# Reshaping a Strand-Built Minibinder Against a Helical Target: A Worked Example

The target was the TERF1-interacting nuclear factor 2 N-terminal domain-containing protein from Euteleosteomorpha, possibly one domain of a longer chain. Its namesake, TIN2, belongs to the shelterin complex that protects chromosome ends. The structures and the outcomes below were all computed by a structure prediction model, and none has been tested at the bench.

Target sequence: MSSAGCPLPPASLRLLVPPVRLMAAFTWRVVQQHSVMQYDKLVDFISLATEVVPELLSPGRKAQLILGLRARLVLELCRGDGVANLQTIQSHLDKIHACSAELSSDEDHMATGDILKTSYINFAGLVQNLLNVPFEKEFFFQEVFPLNYGSNYDRRLQQLVSEFLSRLEQLLLSPDL

Starting binder sequence: ERYVFYDEDGNPVLVIRDDDDGGIEITYYLYIKMKGDKLRISIIKVYYDKNTGDYDVDLKTIDIDIN

A model of the two together, with the target as the first chain:
């Protein structure tokens, strides 16, 4: 028989909660604490959950949440050392592009995809400007970022995450889980 | 110490590693059938630090051709 109770420490019992509940708690903590450098983990979780249960979020809501998280992360990487972060920034830009392209090819969401593609072009142009023109970077983060990506933006992300987590919680109460 | 839990087909679904030096690593495996004979394996790792009581999470996804 197994050693009788090589029991986990009491604090670690919470880590035996099903992985979905653990990821949900982690997701809420990250947005609550504005831990922007961890937003890519949230994108991965939301993508996985909506792939398994597509009705968790409409495609438009999913796009708003995922692209909002990625855009915020990209801007934080640009605020730092853009040269050191360049490959990471480009990787996220490519994923933003792929999301808008996928929606554009979907007959049911063609109009939404076109709008997202236009926003991608504008966002990518902004990022290139921030990476290549130091005084534009300083001006942007000093004058533009607080107005467009400040607390209202964070509140919107928290609201979208809260909606996602609320719908996910309803599934976790199902006996089938 | 290491604990492994399996599904009915013998695939690992949960692995718990308790490192006496101060960490617990929990790994979850999710197996999702995809279109076109592909299998998606999503790996969720949770590392718990016994010394601080804090934890971190990592998600990794692998797509494998079943053919």
């Amino acid at each position: 028989m197994s050693s009788a109770g090589c029991p986990l420490p009491p604090a670690s019992l919470r880590l035996l909660v099903p992985p979905v509940r653990l990821m949900a708690a982690f997701t809420w903590r990250v947005v609550q604490q504005h831990s922007v450098m961890q937003y890519d983990k949230l994108v991965d979780f939301i993508s996985l959950a909506t792939e398994v249960v597509p009705e968790l979020l409409s495609p438009g809501r999913k796009a708003q949440l995922i692209l909002g998280l990625r855009a915020r992360l990209v801007l934080e990487l640009c605020r730092g050392d853009g040269v050191a972060n360049l490959q990471t920034i480009q990787s996220h830009l490519d994923k933003i592009h792929a999301c808008s392209a996928e929606l554009s090819s979907d007959e049911d969401h063609m109009a939404t995809g076109d709008i997202l593609k236009t926003s991608y072009i504008n966002f990518a142009g902004l990022v290139q400007n921030l990476l290549n023109v130091p005084f534009e970077k300083e001006f942007f983060f000093q004058e533009v970022f607080p107005l467009n990506y400040g607390s209202n933006y964070d509140r919107r992300l928290q609201q979208l995450v809260s909606e996602f987590l609320s719908r996910l919680e309803q599934l976790l109460l199902s006996p089938d889980l | 110490e290491r604990y492994v839990f399996y599904d009915e087909d013998g695939n690992p679904v949960l692995v718990i590693r308790d490192d006496d030096d101060g960490g617990i690593e929990i790994t979850y495996y999710l197996y999702i059938k995809m279109k076109g004979d592909k299998l998606r394996i999503s790996i969720i790792k949770v590392y718990y630090d016994k010394n601080t009581g804090d934890y971190d999470v990592d998600l990794k996804t692998i797509d494998i051709d079943i053919n």

## The starting design and how it sits

The starting design was a 67-residue minibinder that laid strands 3, 4 and 5 across helices of the target. Much of the modelled contact was greasy. The binder's I24, I26 and Y48 rested near the target's S12, A11 and L15, while I44, V46, Y55 and V57 covered L22, M23 and F26. Farther along, S42 touched L48, I32 met V52, and L59 lay against D44 and F45.

Polar contacts framed this surface. The side chain of Y28 hydrogen-bonded to the target's backbone at L15 and V17. D54 formed a salt bridge with R29, and D56 formed one with K41 as well as a hydrogen bond to Q38. The backbones of Y55 and V57 hydrogen-bonded to R29 and K41.

Each variant below is compared with the baseline, meaning the best design so far, which at first was this starting design.

## V13A

If the binder is given V13A, it will likely bind the target about as well as before, according to the prediction. V13, on strand 2, had no steady contact with the target in the baseline. Alanine is smaller but still nonpolar, so the edit probably took little from the interface. The model did not place the variant reliably, so its own contacts cannot be described. The baseline stayed unchanged.

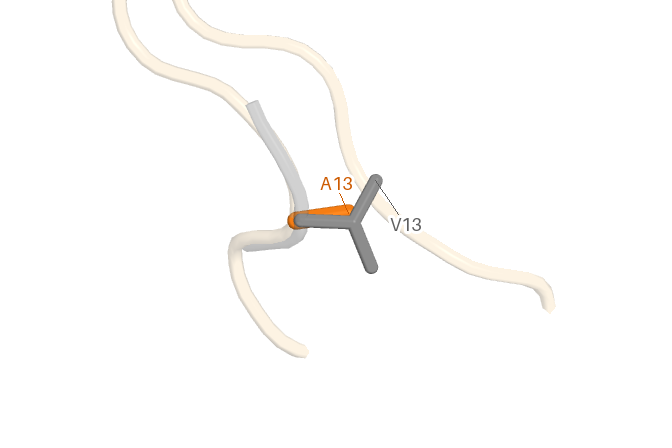
The V13A edit, with the old side chain in gray and the new one in orange, laid onto the earlier design's pose, where no target residue (blue in these close-ups) is close enough to be drawn. In every panel, a dashed line is a polar contact in that particular model; the text follows the consensus of the predictions, so the two can differ.

## Y28F, L30N and I32V

Predicted outcome of Y28F, L30N and I32V together: a complex with the target less stable than the baseline's. All three residues sit on strand 3. Y28 had hydrogen-bonded through its side chain to the backbone of L15 and V17 while covering P19; L30 brushed L48, and I32 rested on V52. Phenylalanine cannot make the tyrosine's hydrogen bonds, asparagine is polar where leucine was greasy, and valine is smaller than isoleucine. Any of these may have contributed, but the trial cannot separate them, and no dependable pose emerged. The edits were not kept.

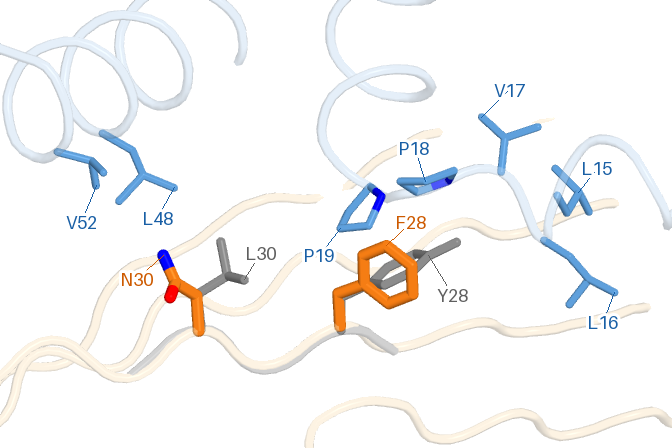
Y28F and L30N laid onto the earlier design's pose, near target residues L15, V17, P19 and L48.

## K33R

Regarding the target, the K33R variant was predicted to be about as good a binder as the baseline. K33, on strand 3, had no steady partner on the target. Arginine keeps the positive charge, so the edit probably changed little that mattered. The variant's pose was too uncertain to show any new contact, and lysine remained in the baseline.

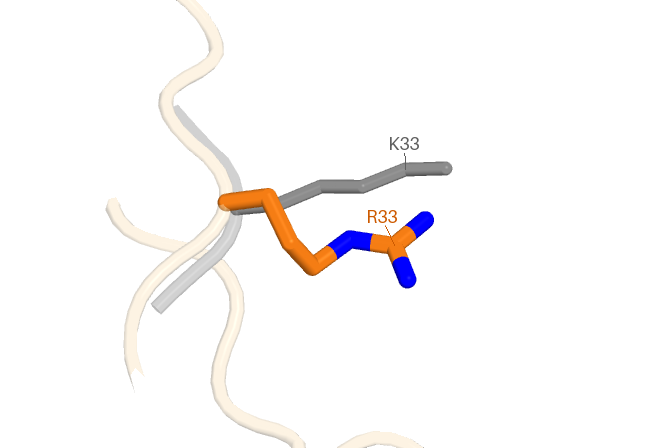
K33R laid onto the earlier design's pose, with no target residue close enough to be drawn.

## D18L, Y55F and V57L

The combination of D18L, Y55F and V57L was predicted to weaken binding. D18, on strand 2, only grazed P9. The two strand 5 residues were more deeply involved: Y55 covered L22, F26 and R29, and V57 covered M23 and F26, each with a backbone hydrogen bond as well. Y55F removed a polar hydroxyl, while V57L added bulk to a surface already in contact. A poorer fit along strand 5 is a plausible reason, though the model gave no trustworthy pose to confirm it and no single edit can be blamed. The baseline carried on without them.

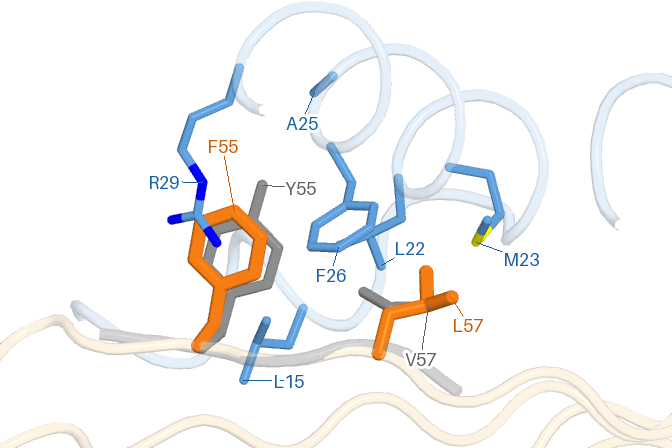
Y55F and V57L laid onto the earlier design's pose, near target residues L22, M23, F26 and R29.

## I16V, Y48W and K50L

When I16V, Y48W and K50L were modelled together, the complex with the target was destabilized. Y48, on strand 4, had rested on A11 and L15. I16 on strand 2 made slight contact with L16, and K50, in a loop, did the same with P9. Tryptophan is larger than tyrosine and may have been hard to fit beside A11 and L15. That remains a guess, because the edits came together and the variant's contacts could not be resolved. None was carried forward.

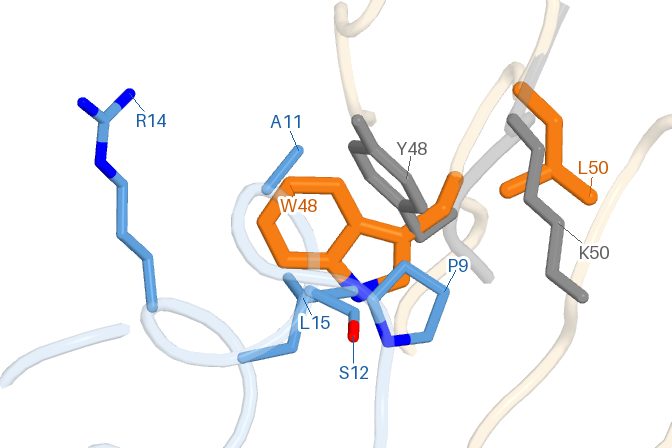
Y48W and K50L laid onto the earlier design's pose, near target residues P9, A11 and L15.

## I24Y, Y55E and D56K

Predicted binding of this binder to the target, given I24Y, Y55E and D56K, drops. I24 on strand 3 had touched S12. On strand 5, Y55 covered L22, F26 and R29, and D56 paired with K41 and hydrogen-bonded to Q38. D56K replaced a negative charge with a positive one opposite the positive K41, so repulsion is a likely contributor. Y55E also put a charge beside the greasy L22 and F26. Their separate shares are unknown, and the new pose was unreliable. The baseline kept its original residues.

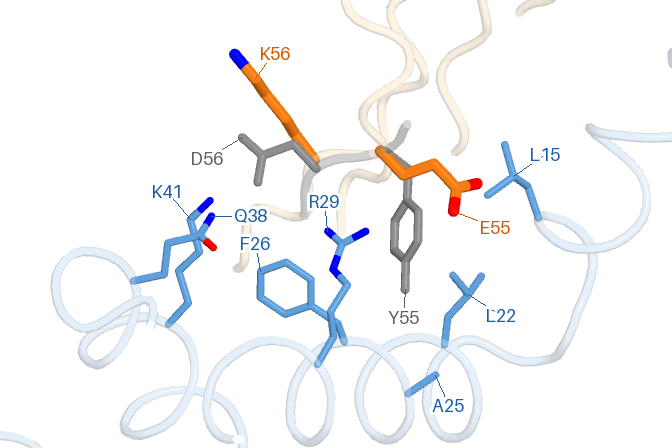
Y55E and D56K laid onto the earlier design's pose, near target residues L22, F26, R29, Q38 and K41.

## Y28F, Y31P and Y55F

If the binder is given Y28F, Y31P and Y55F, it will likely bind the target worse, the model predicted. Y28 and Y55 held the contacts already described, whereas Y31, also on strand 3, had no steady one. Proline lacks the backbone hydrogen that strands use for pairing, so Y31P may have disturbed the strand itself. The two lost hydroxyls may also have mattered. With no clear pose for the variant, the contacts could not decide between these, and the baseline was retained.

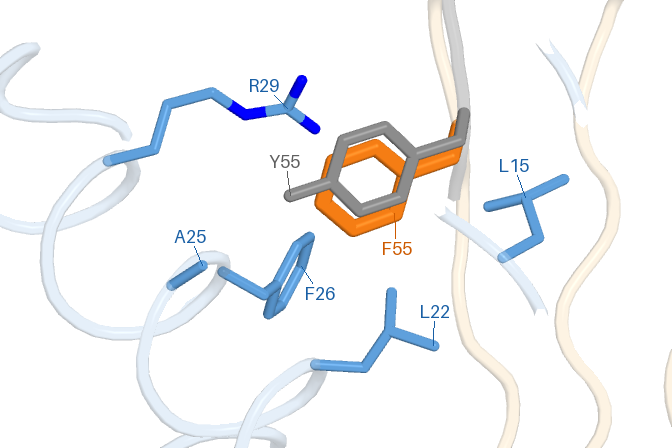
Y55F laid onto the earlier design's pose, near target residues L22, F26 and R29.

## Y28F, Y55M and L59I

Predicted outcome of Y28F, Y55M and L59I together: a complex with the target more stable than the baseline's. The binder shifted its pose. F28 gave up the side-chain hydrogen bonds to L15 and V17 but now lay against L16, P19 and M23. M55 kept L22 and F26 while losing R29, and I59 still covered D44 and F45. Elsewhere, F5 reached L15, V13 reached L16, and L30 reached L48. The wider greasy contact probably outweighed the lost polar bonds, although the edits cannot be ranked individually. All three were carried forward into a new baseline.

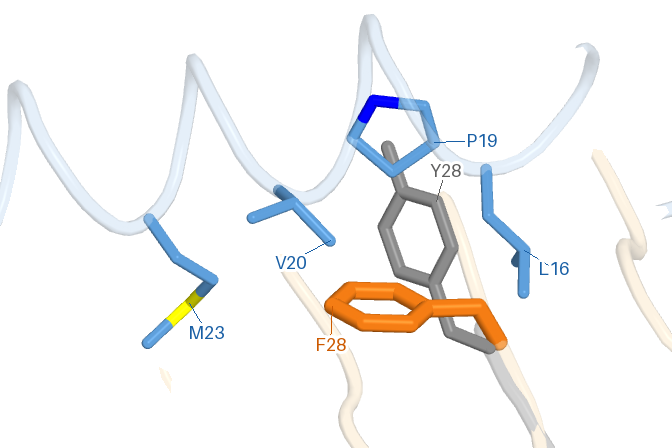
Y28F, with the old binder laid onto the new pose, near target residues L16, P19 and M23.

## Y31N, S42V and I59V

Regarding the target, the variant with Y31N, S42V and I59V was predicted to be a worse binder than the baseline. In the shifted pose, Y31 on strand 3 touched M1, S42 on strand 4 touched L48, and I59 on strand 5 covered D44 and F45. Y31N exchanged an aromatic ring for a small polar group, and I59V shortened a greasy side chain, so lost contact is a reasonable inference. S42V added bulk near L48, with an effect that cannot be isolated here. The variant's pose was not dependable, and its edits were dropped.

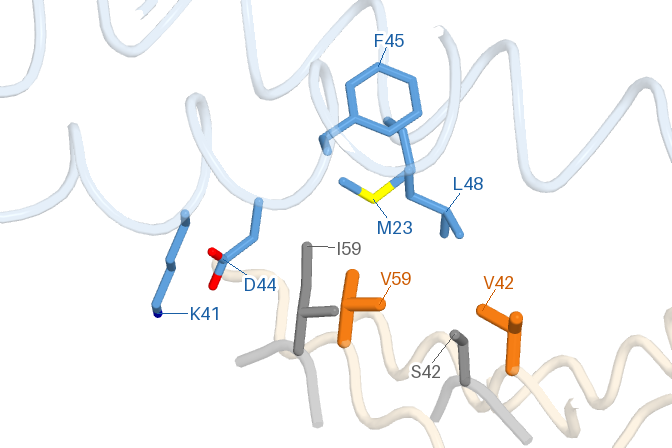
S42V and I59V near target residues D44, F45 and L48.

## P12V

P12V on its own was predicted to have almost no effect on binding. P12 lies in a loop and had no steady contact with the target; V12 had none either. The edit probably mattered little because it fell outside the interface. Proline stayed in the baseline.

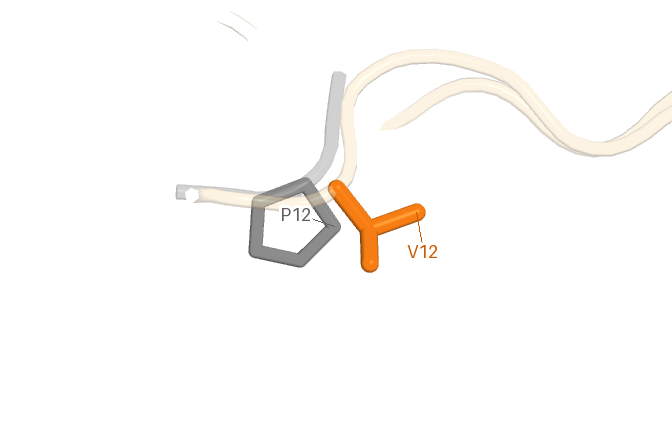
P12V, with no target residue close enough to be drawn.

## F5Y

When F5Y was modelled, the complex with the target was left essentially unaffected. F5, on strand 1, rested on L15, and Y5 did the same. Both side chains are aromatic and similar in size, which probably explains why the added hydroxyl made little difference. The baseline kept phenylalanine.

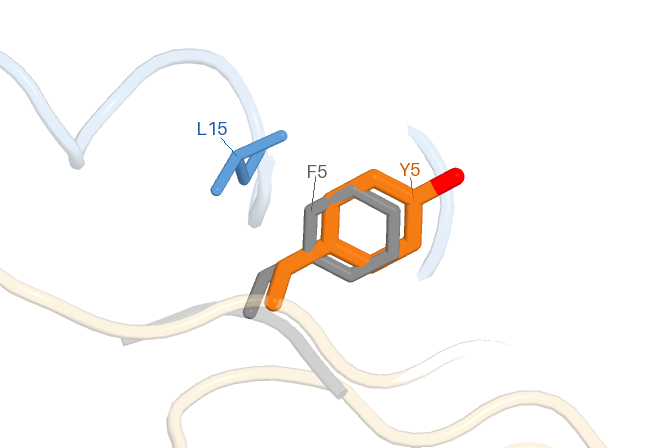
F5Y beside target residue L15.

## K33R on the new baseline

Predicted binding of this binder to the target, given K33R, stays about level. The edit had been tried on the starting design and was now repeated in the shifted pose. Neither K33 nor R33 had a steady partner on the target, and the charge was again conserved, so little change is unsurprising. Lysine was retained.

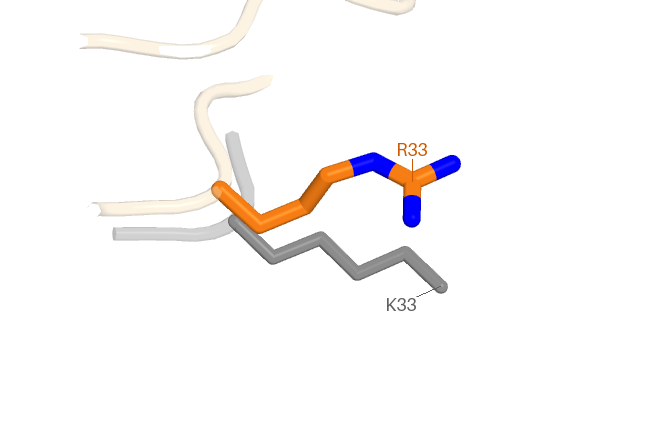
K33R in the new pose, with no target residue close enough to be drawn.

## S42A

If the binder is given S42A, it will likely bind the target much better, the model predicted. S42 on strand 4 touched L48, and A42 still did. Removing a polar hydroxyl beside a greasy leucine may have helped. Contacts also moved: M55 regained R29, I59 added K41, and T61 added L48, while L30 and I44 let go of L48. These modest exchanges do not fully explain so large a gain. S42A was carried forward, joining F28, M55 and I59 in the baseline.

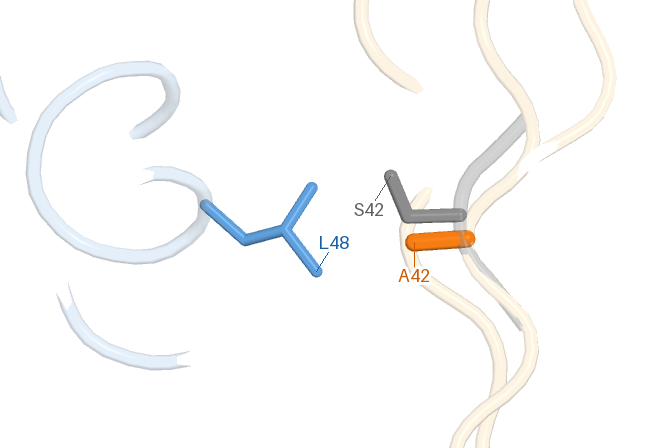
S42A beside target residue L48.

## F5Y, Y31I and M55F

Predicted outcome of F5Y, Y31I and M55F together: a complex with the target far less stable than the baseline's. F55 touched A25 and F26, where M55 had covered L22, F26 and R29. Y5 lost F5's contact with L15, and position 31 had no steady contact before or after. D54 gained a salt bridge with R29, but the one between R40 and E51 disappeared, as did I59's contact with K41 and T61's with L48. The lost contacts probably outweighed the new charge pair. The baseline was left alone.

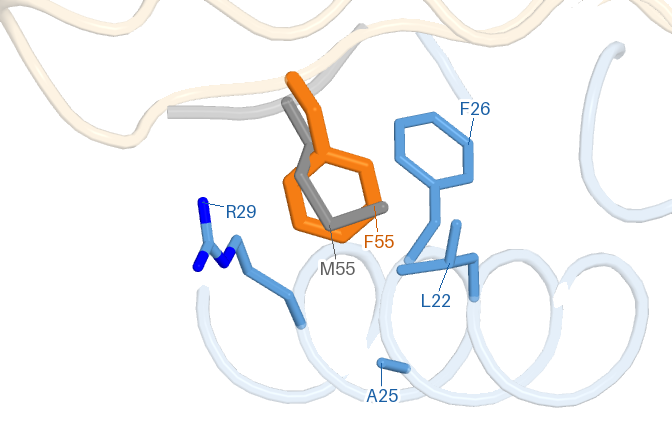
M55F, from the variant with F5Y and Y31I, near target residues L22, A25, F26 and R29.

## F5Y, K33R and M55F

Regarding the target, the variant with F5Y, K33R and M55F was predicted to be a far worse binder than the baseline. F55 kept F26 and R29 but lost L22, and Y5 again lost L15. R33 was as idle as K33. D54 once more paired with R29, while V13 and F28 lost L16 and L14 lost P19. This thinning of greasy contact may account for much of the drop, though the edits came as a set. None was adopted.

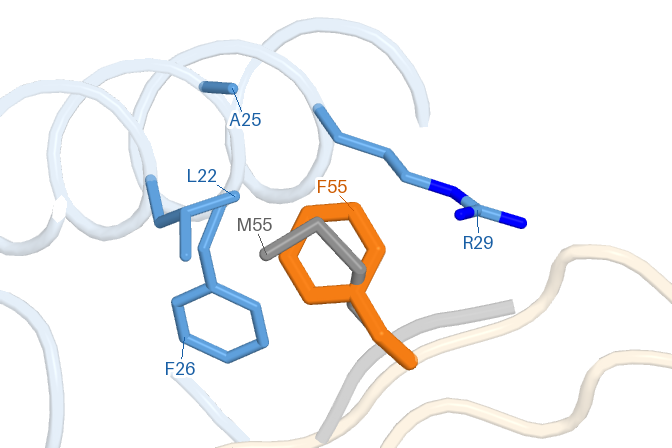
M55F, from the variant with F5Y and K33R, near target residues L22, A25, F26 and R29.

## M55F

M55F alone was predicted to weaken binding severely. F55 touched A25, F26 and R29 but no longer L22. D54 gained its salt bridge with R29, while G53 lost a backbone hydrogen bond to the same residue and T61 lost L48. A rigid ring probably suited this spot less well than methionine's flexible chain. Because nothing else was changed, the drop belongs to this edit. Methionine stayed.

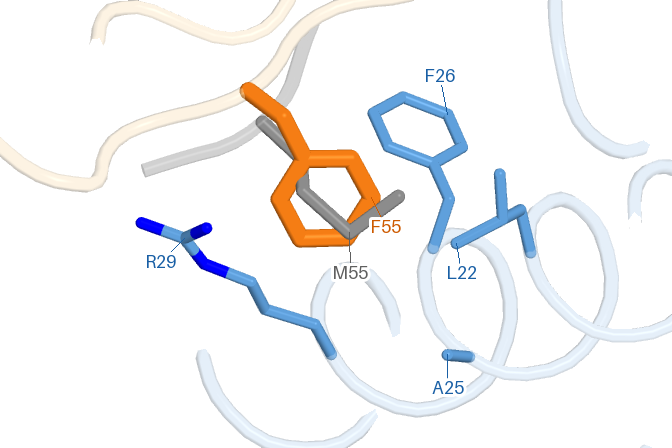
M55F as a single edit, near target residues L22, A25, F26 and R29.

## The final design

The best design overall was the baseline carrying Y28F, S42A, Y55M and L59I, predicted to bind far better than the starting design.

Final binder sequence: ERYVFYDEDGNPVLVIRDDDDGGIEITFYLYIKMKGDKLRIAIIKVYYDKNTGDMDVDIKTIDIDIN

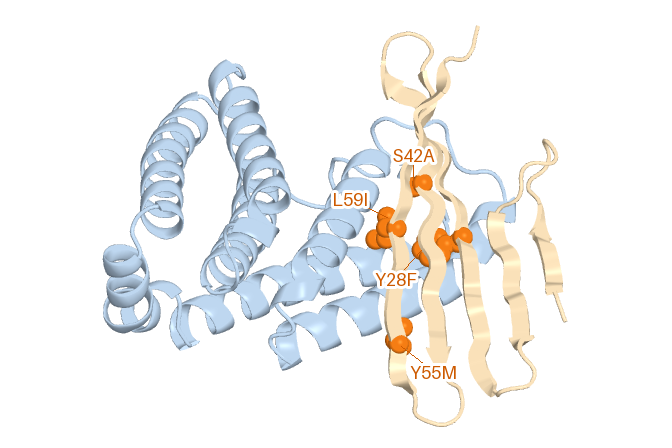
The whole final complex, with the target pale blue, the binder pale orange, and the side chains that differ from the start shown as orange spheres.

## What this target wants from a binder

The predictions favor a greasy face on strands 3 to 5, set against L16, P19, L22, M23, F26 and L48 of the target. Position 55 carries the clearest lesson. Methionine spans L22, F26 and R29, while phenylalanine was far worse there when tested alone on the final baseline. A gained salt bridge from D54 to R29 did not rescue it.

Position 42 favors a small, nonpolar alanine beside L48. Valine there appeared only in a losing group, so its own effect is unknown. Position 59 suits isoleucine against K41, D44 and F45, with the shorter valine likewise untested alone. Phenylalanine at position 28 works in the final setting, but it also appeared in losing groups, so its benefit depends on context or on its companions.

An acidic residue at position 56 suits K41 and Q38, and a positive charge there is best avoided, although that reversal was tried only alongside other edits. Positions 12 and 33 look tolerant, with no steady contact to protect. F5Y and V13A were also nearly neutral alone, but on earlier baselines, and both positions touch the target in the final design. They deserve more caution than their early results suggest.